Refining a minibinder against ferrous iron transport protein A

The binder covers a surface of strands and loops on ferrous iron transport protein A from a Chloroflexota bacterium. This surface takes in the target's C-terminal strand, a loop bearing a leucine, and a neighboring patch of hydrophobic and charged side chains.

Target sequence: MVSLPPELAAKVEHAPNAPVDLIVRVKDDPSAHVHELESLGWIVRRTFSLTPSVAIKGPASASLALANKNWVLAIEEDKPVHTM

Starting binder, 93 residues: GEISFRFEKRGGNVYAVIRDEDTGRIYRINLSDFFKELDPYRSAQRAGKEFAQVLYEKLKEAGVDESIVEPVARRVEFEPEDYYRLALEVLRQ

Folding the sequences together gives this model.
Amino acid sequence: MVSLPPELAAKVEHAPNAPVDLIVRVKDDPSAHVHELESLGWIVRRTFSLTPSVAIKGPASASLALANKNWVLAIEEDKPVHTM
Amino acid sequence: GEISFRFEKRGGNVYAVIRDEDTGRIYRINLSDFFKELDPYRSAQRAGKEFAQVLYEKLKEAGVDESIVEPVARRVEFEPEDYYRLALEVLRQ
């Protein structure tokens, strides 16, 4: 079980239907978890192999079930990178 | 937290320049060695994939904070051919 970042935890509590963009970090092949993530109601945007992770989108409240999965190492909100 | 990312030519070398907008810290990563190795059969798609790998490795080797390395590596892996072409264009200015 992993801790939700404080800002995400606040959204779960106060704005459970708010859309969130998350990065789910895993220690194994991220593609192995895509079907399970979709069954939990997440939209899977992309898997990343260099930094094993899955980019997902869904309601903040769906993060609670995800945090309890034994294959999840960390959950983060997606951090913007602006290319100039 | 935001990150800005650009390529810069300096002294015949191309650099990835990454700024953590929360702290103002700037990282400069020399990418020129990647472009010195020529393979006439390498497609832009393959070059982009290799570019994403090399950039990630160089960020790690330079000791860039993981909170910066990971978002940057993901952004490049999302569109690796585009970043490869942009870096090459900057080098050729």
């Amino acid at each position: 079980m992993v801790s939700l970042p404080p800002e995400l935890a606040a959204k779960v509590e106060h704005a459970p239907n708010a859309p969130v963009d998350l990065i789910v970090r895993v220690k194994d092949d991220p593609s192995a978890h895509v079907h399970e993530l979709e069954s939990l109601g997440w939209i899977v945007r992309r898997t990343f192999s260099l930094t094993p992770s899955v980019a997902i989108k869904g309601p903040a409240s769906a993060s609670l079930a995800l945090a309890n999965k034994n294959w999840v190492l960390a959950i983060e909100e997606d951090k913007p990178v602006h290319t100039m | 937290g935001e990150i800005s990312f650009r390529f810069e030519k300096r002294g015949g070398n191309v650099y990835a320049v990454i700024r953590d907008e929360d702290t103002g810290r700037i990282y400069r990563i020399n990418l020129s060695d990647f472009f010195k190795e020529l393979d006439p059969y390498r497609s832009a798609q393959r070059a982009g994939k290799e570019f994403a790998q090399v950039l990630y490795e160089k960020l790690k080797e330079a000791g860039v904070d993981e909170s910066i390395v990971e978002p940057v590596a993901r952004r490049v892996e999302f569109e690796p051919e585009d970043y490869y072409r942009l870096a090459l264009e900057v080098l050729r200015q």

Every structure and outcome here is computed, and none has been measured. Each trial edits the template, meaning the best design so far, and is compared with it. Target residues are always labelled as such in the trials; all others belong to the binder.

1. The first edit is A52→W in helix 2, where alanine only grazes target L50. The modelled interaction gets weaker, so the starting design remains the template. Tryptophan does rest against target L50, but E77 and F78 lose their backbone hydrogen bonds to target R46. The bulky ring may nudge the nearby interface out of position.

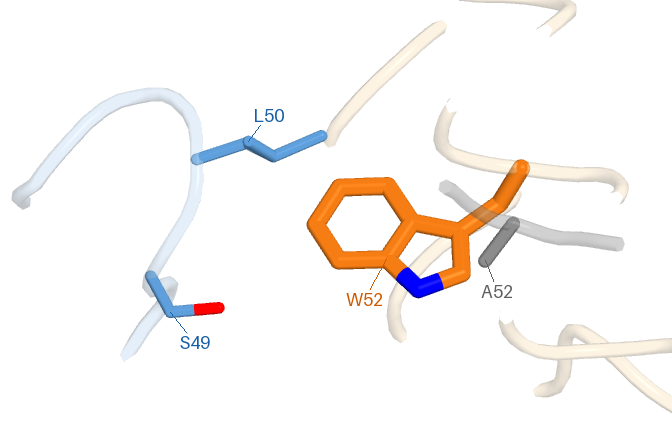
A52→W beside target S49 and L50, with the old side chain gray, the new one orange and target residues blue. In every panel, a dashed line is a polar contact in that particular model; only those that persist from model to model count as bonds in the text.

2. F78→A removes a ring from helix 3. The phenylalanine lies against target R46 and F48, and its backbone hydrogen-bonds to that arginine. The edit is expected to help and enters the template. Alanine still touches target R46, and R75 gains a hydrogen bond to the backbone of target V81. E77 now packs against target S49, while giving up hydrogen bonds to that serine's side chain and to target R46. A smaller residue perhaps lets the helix settle more comfortably.

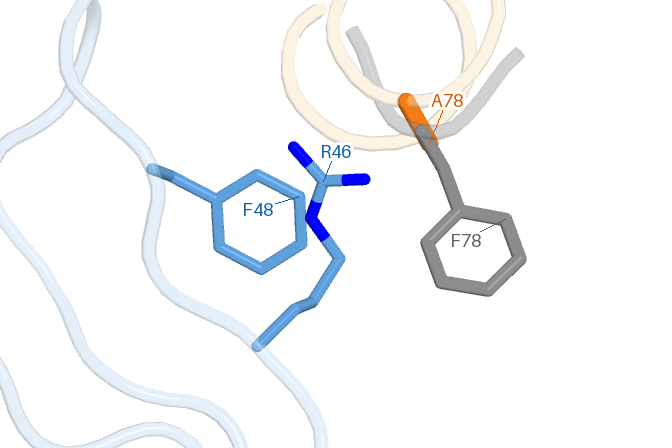
F78→A with target R46 and F48.

3. V72→E puts a charge in helix 3, at a valine that just brushes target V81. By the model, this variant is far less likely to bind, and it is dropped. No reliable bound arrangement emerges. Since valine makes so little contact, its role may be to support the binder's own hydrophobic packing, which glutamate would disturb.

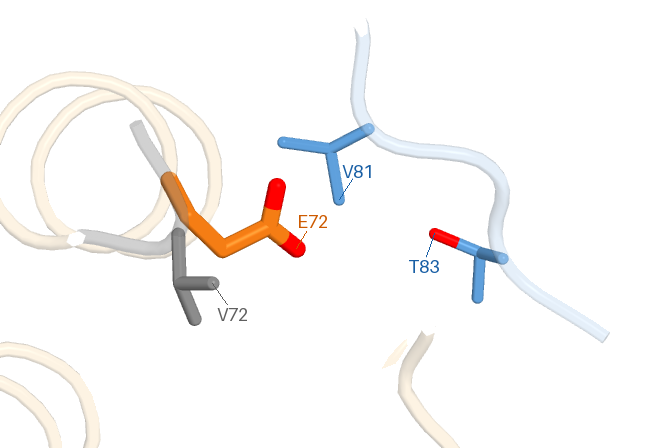
V72→E, overlaid on the template's pose, near target V81 and T83.

4. E77→L replaces a helix 3 glutamate that lies against target F48, S49 and L50 and hydrogen-bonds to the backbone of the latter two. The modelled interaction gets much weaker, so glutamate stays. The binder can no longer be placed with confidence. Leucine's side chain cannot accept hydrogen bonds from the target loop, which probably removes an anchor.

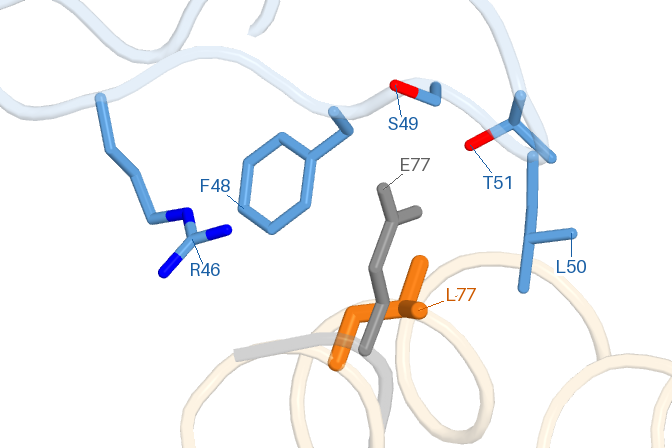
E77→L, overlaid on the template's pose, with target F48, S49 and L50.

5. R74→V shortens a helix 3 side chain that stretches across target I23 and F48. This is expected to hurt badly and is not kept. The prediction finds no dependable complex. Valine likely cannot cover the hydrophobic patch as arginine's long stem does, and its branched shape suits a helix less well.

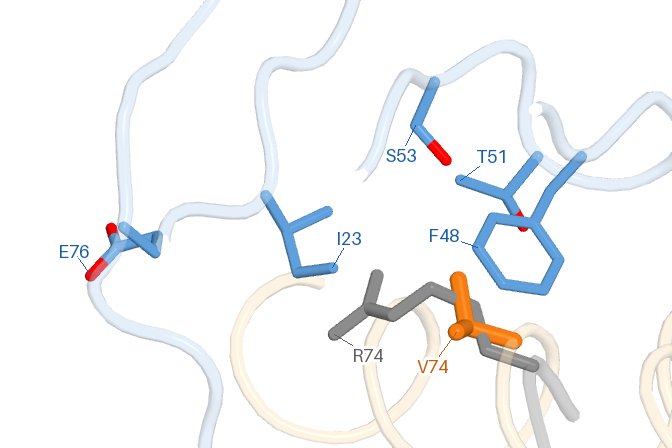
R74→V with target I23, F48 and E76.

6. V72→A returns to the valine at the fringe of target V81. The model makes binding less likely, and valine is retained. Alanine has no consistent target contact, I3 and P71 both lose touch with target K79, and I3 loses its backbone hydrogen bond to target P80. Together with trial 3, this suggests that hydrophobic bulk here holds other interface residues in place.

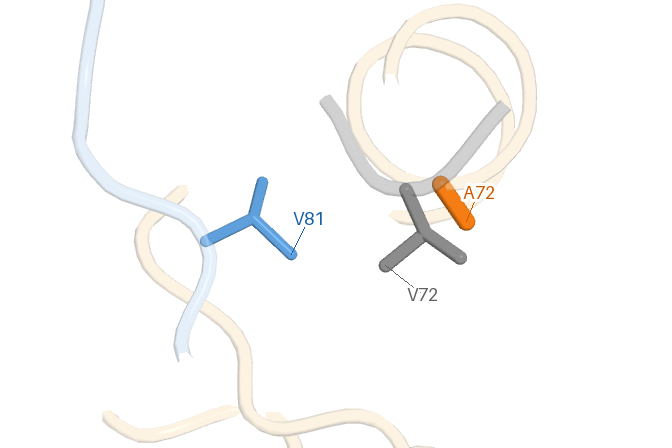
V72→A near target V81.

7. E77→D keeps the charge but shortens the side chain that meets target F48, S49 and L50. The modelled interaction weakens sharply, and the template stands. Aspartate still hydrogen-bonds to the backbone of target S49 and L50 and touches the leucine, but no longer packs against target F48 or S49. Charge and hydrogen bonding appear insufficient without glutamate's reach.

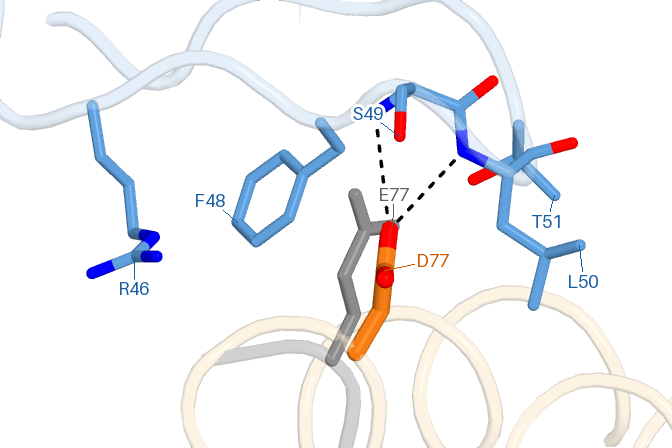
E77→D with target F48, S49 and L50.

8. E2→Q neutralizes a residue in the N-terminal loop that rests on target P80 and H82. Predicted binding is about the same, so the edit is not adopted. Glutamine only skims target K79 and P80, and R75 loses its hydrogen bond to the backbone of target V81. Neither that bond nor the charge at position 2 seems essential.

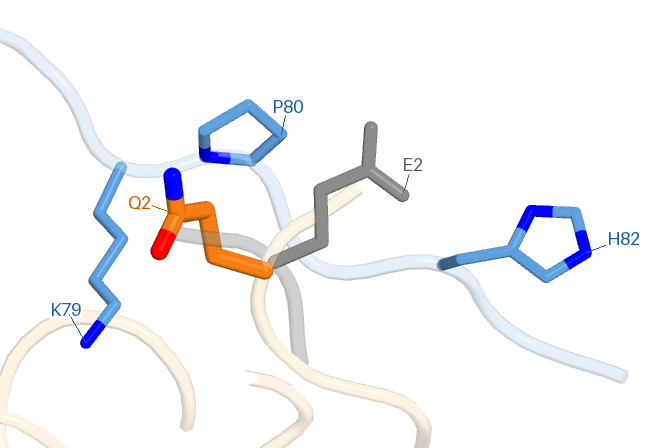
E2→Q with target K79, P80 and H82.

9. I3→Y enlarges a strand 1 residue that sits against target K79 and V81 and pairs, backbone to backbone, with target P80 and H82. Binding becomes far less likely by the model, and isoleucine stays. Tyrosine makes only glancing contact with target V81 and H82. F5 also loses its backbone bonds to target H82 and M84, and P71 leaves target K79. The ring is probably too large to let the strands lie together.

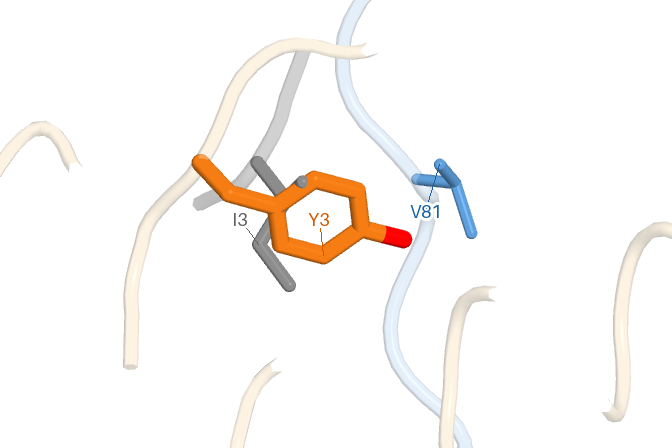
I3→Y near target V81, with the old binder overlaid on the new pose.

10. G1→W adds a large ring at the N-terminus, where glycine lightly touches target K79 and P80. The modelled interaction is essentially unchanged, and the template keeps glycine. Tryptophan lies against target P80 and H82, but added contact at a presumably mobile chain end may be worth little.

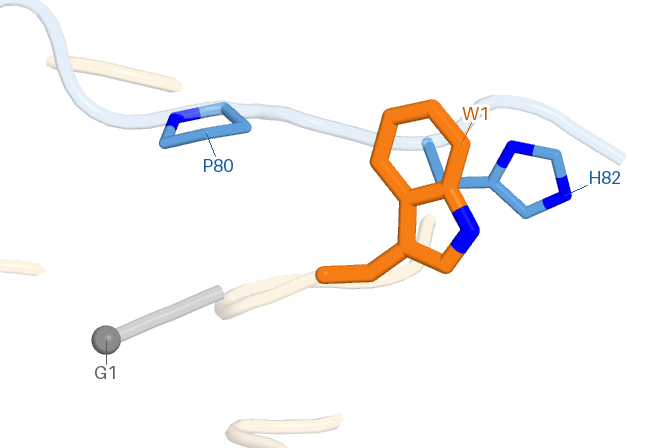
G1→W with target P80 and H82, with the old binder overlaid on the new pose.

11. E2→D shortens the glutamate resting on target P80 and H82. It is expected to make little difference and is left out. Aspartate keeps those contacts and adds a hydrogen bond to target H82, while R75 loses its bond to the backbone of target V81. As in trial 8, the position looks tolerant.

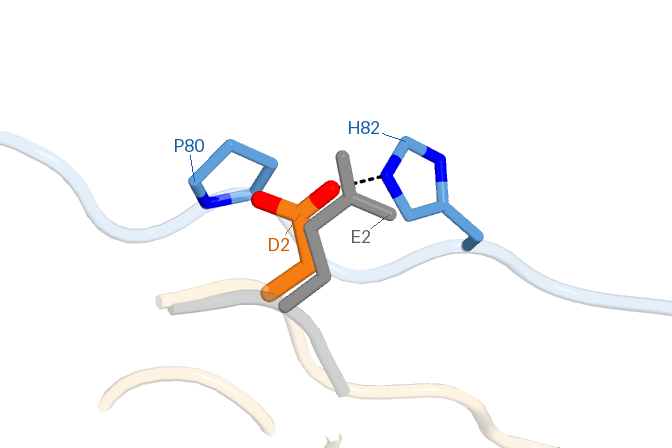
E2→D with target P80 and H82.

12. This trial combines E2→N, R6→M and R74→E. In the template, E2 touches target P80 and H82, R6 in strand 1 touches target M84, and R74 covers target I23 and F48. The set is expected to hurt greatly and is discarded. No trustworthy pose is found. Reversing the charge at position 74, near target E76, is a plausible cause given that position's sensitivity in trial 5, but the edits cannot be separated.

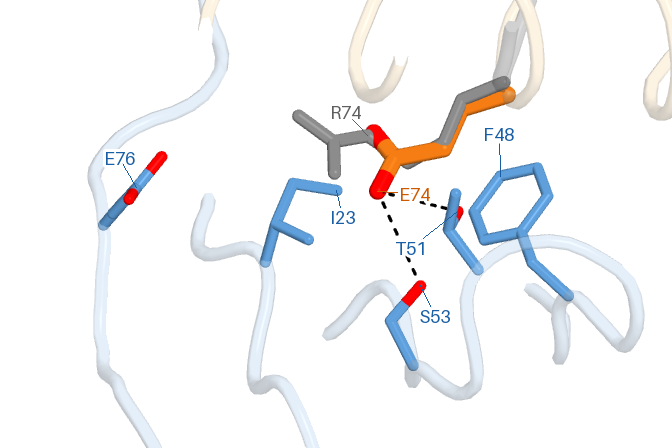
R74→E with target I23, F48 and E76.

13. Q53→P, E77→Y and A78→S come together. Q53 in helix 2 contacts target L50, E77 engages target F48, S49 and L50, and A78 meets target R46. The modelled interaction gets far weaker, and none is kept. The binder's placement becomes uncertain. Proline may disrupt the helix, and tyrosine may fail to fit the target loop as glutamate does, though no single edit can be blamed.

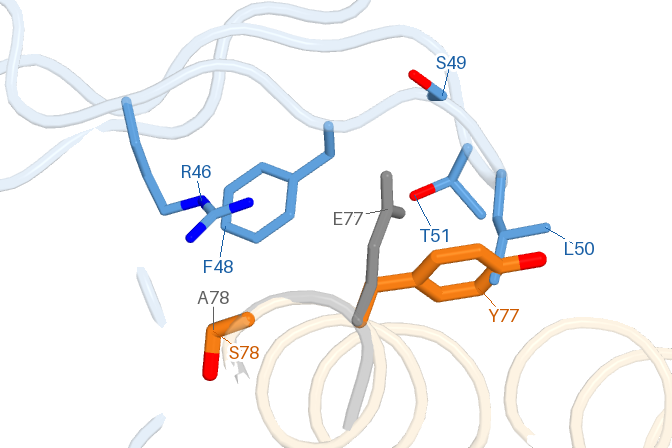
E77→Y and A78→S, overlaid on the template's pose, with target R46, F48, S49 and L50.

14. The next edits are G1→A, Y56→Q and S67→N. G1 grazes target K79 and P80, Y56 in helix 2 leans on target L50 and T51, and S67 in helix 3 brushes target K79. By the model, the variant is much less likely to bind, leaving the template as it is. It has no well-defined bound position. Losing the aromatic cover over target L50 could explain this, although the other edits may contribute.

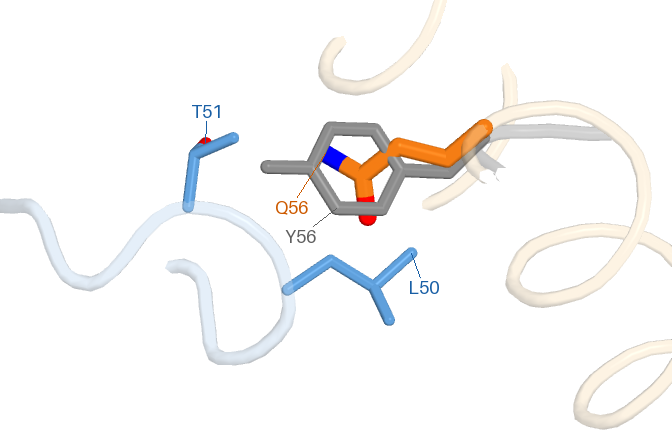
Y56→Q, overlaid on the template's pose, with target L50 and T51.

15. E66→R reverses the charge of a helix 3 residue with no lasting target contact. The modelled interaction gets stronger, and this variant becomes the template. Arginine forms a salt bridge with target E76, though it also comes near the positive target R25, and R75 loses its bond to the backbone of target V81. The new attraction seems to outweigh those costs, perhaps by offsetting the repulsion between binder E70 and target E76.

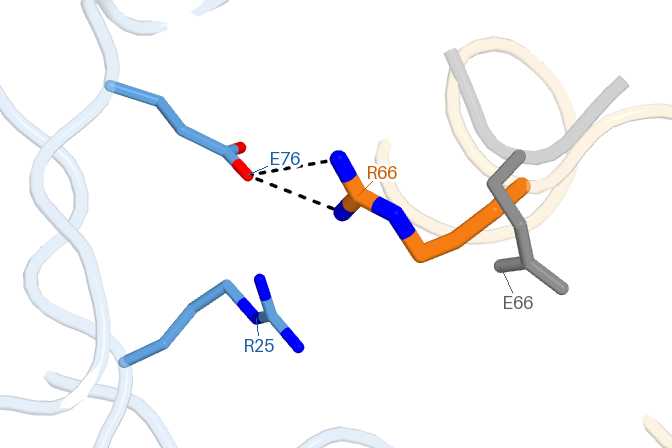
E66→R with target R25 and E76.

16. E2→S, S4→L and V14→I are made together. E2 now touches target P80 and H82 and hydrogen-bonds to the histidine, S4 in strand 1 scarcely reaches target H82, and V14 in strand 2 has no regular target contact. The combination is expected to help and is carried forward. Serine keeps only the contact with target P80, leucine packs against target H82, and isoleucine stays out of the interface. F5 gains contact with target T83, while D20 and D22 form salt bridges with target K79. The paired strands may fit more snugly, but the credit belongs to the set.

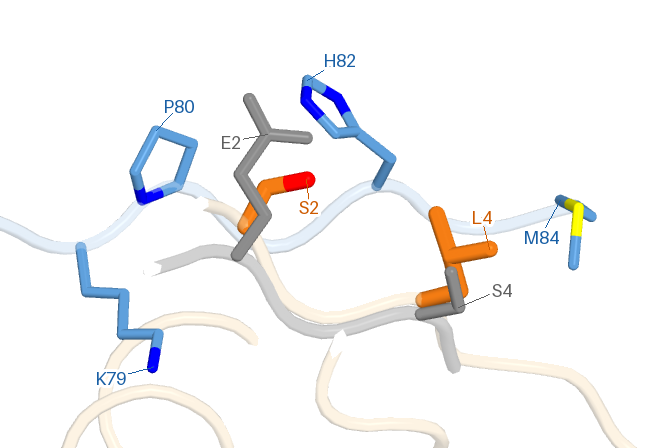
E2→S and S4→L with target K79, P80, H82 and M84.

The best design is the one from trial 16, carrying E2→S, S4→L, V14→I, E66→R and F78→A. Its modelled interaction is far stronger than the starting design's, and its interface is predicted with confidence.

Final binder: GSILFRFEKRGGNIYAVIRDEDTGRIYRINLSDFFKELDPYRSAQRAGKEFAQVLYEKLKEAGVDRSIVEPVARRVEAEPEDYYRLALEVLRQ

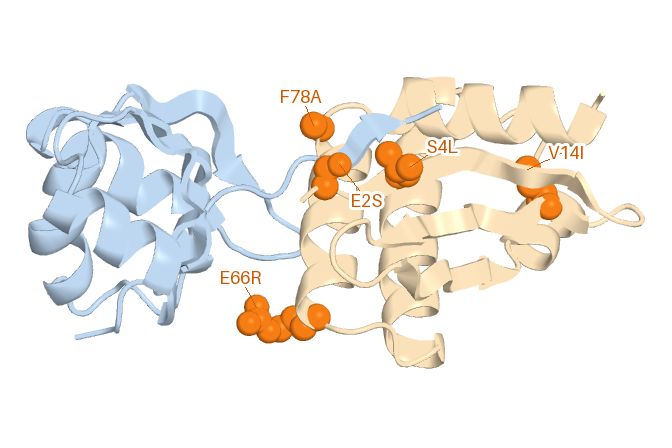
The final complex, with the target pale blue, the binder pale orange and side chains that differ from the start as orange spheres.

For this target, the predictions favor a binder strand that pairs with target P80, H82 and M84 through the backbone of binder I3 and F5. They prefer isoleucine to a large aromatic at position 3. Leucine at position 4, against target H82, and acidic residues near target K79 belong to the best arrangement, although their separate worth is untested. Binder positions 1 and 2 appear forgiving.

On the binder's helices, the predictions favor a full-length glutamate at 77 for the backbone of target S49 and L50, and a long arginine at 74 across target I23 and F48. They also favor a positive residue at 66 near target E76, a small alanine at 78 beside target R46, a supporting valine at 72 and, less certainly, tyrosine at 56 over target L50. They argue against bulky rings at 3, 52 and 78, against shorter replacements at 74 and 77, and against charging or shrinking position 72.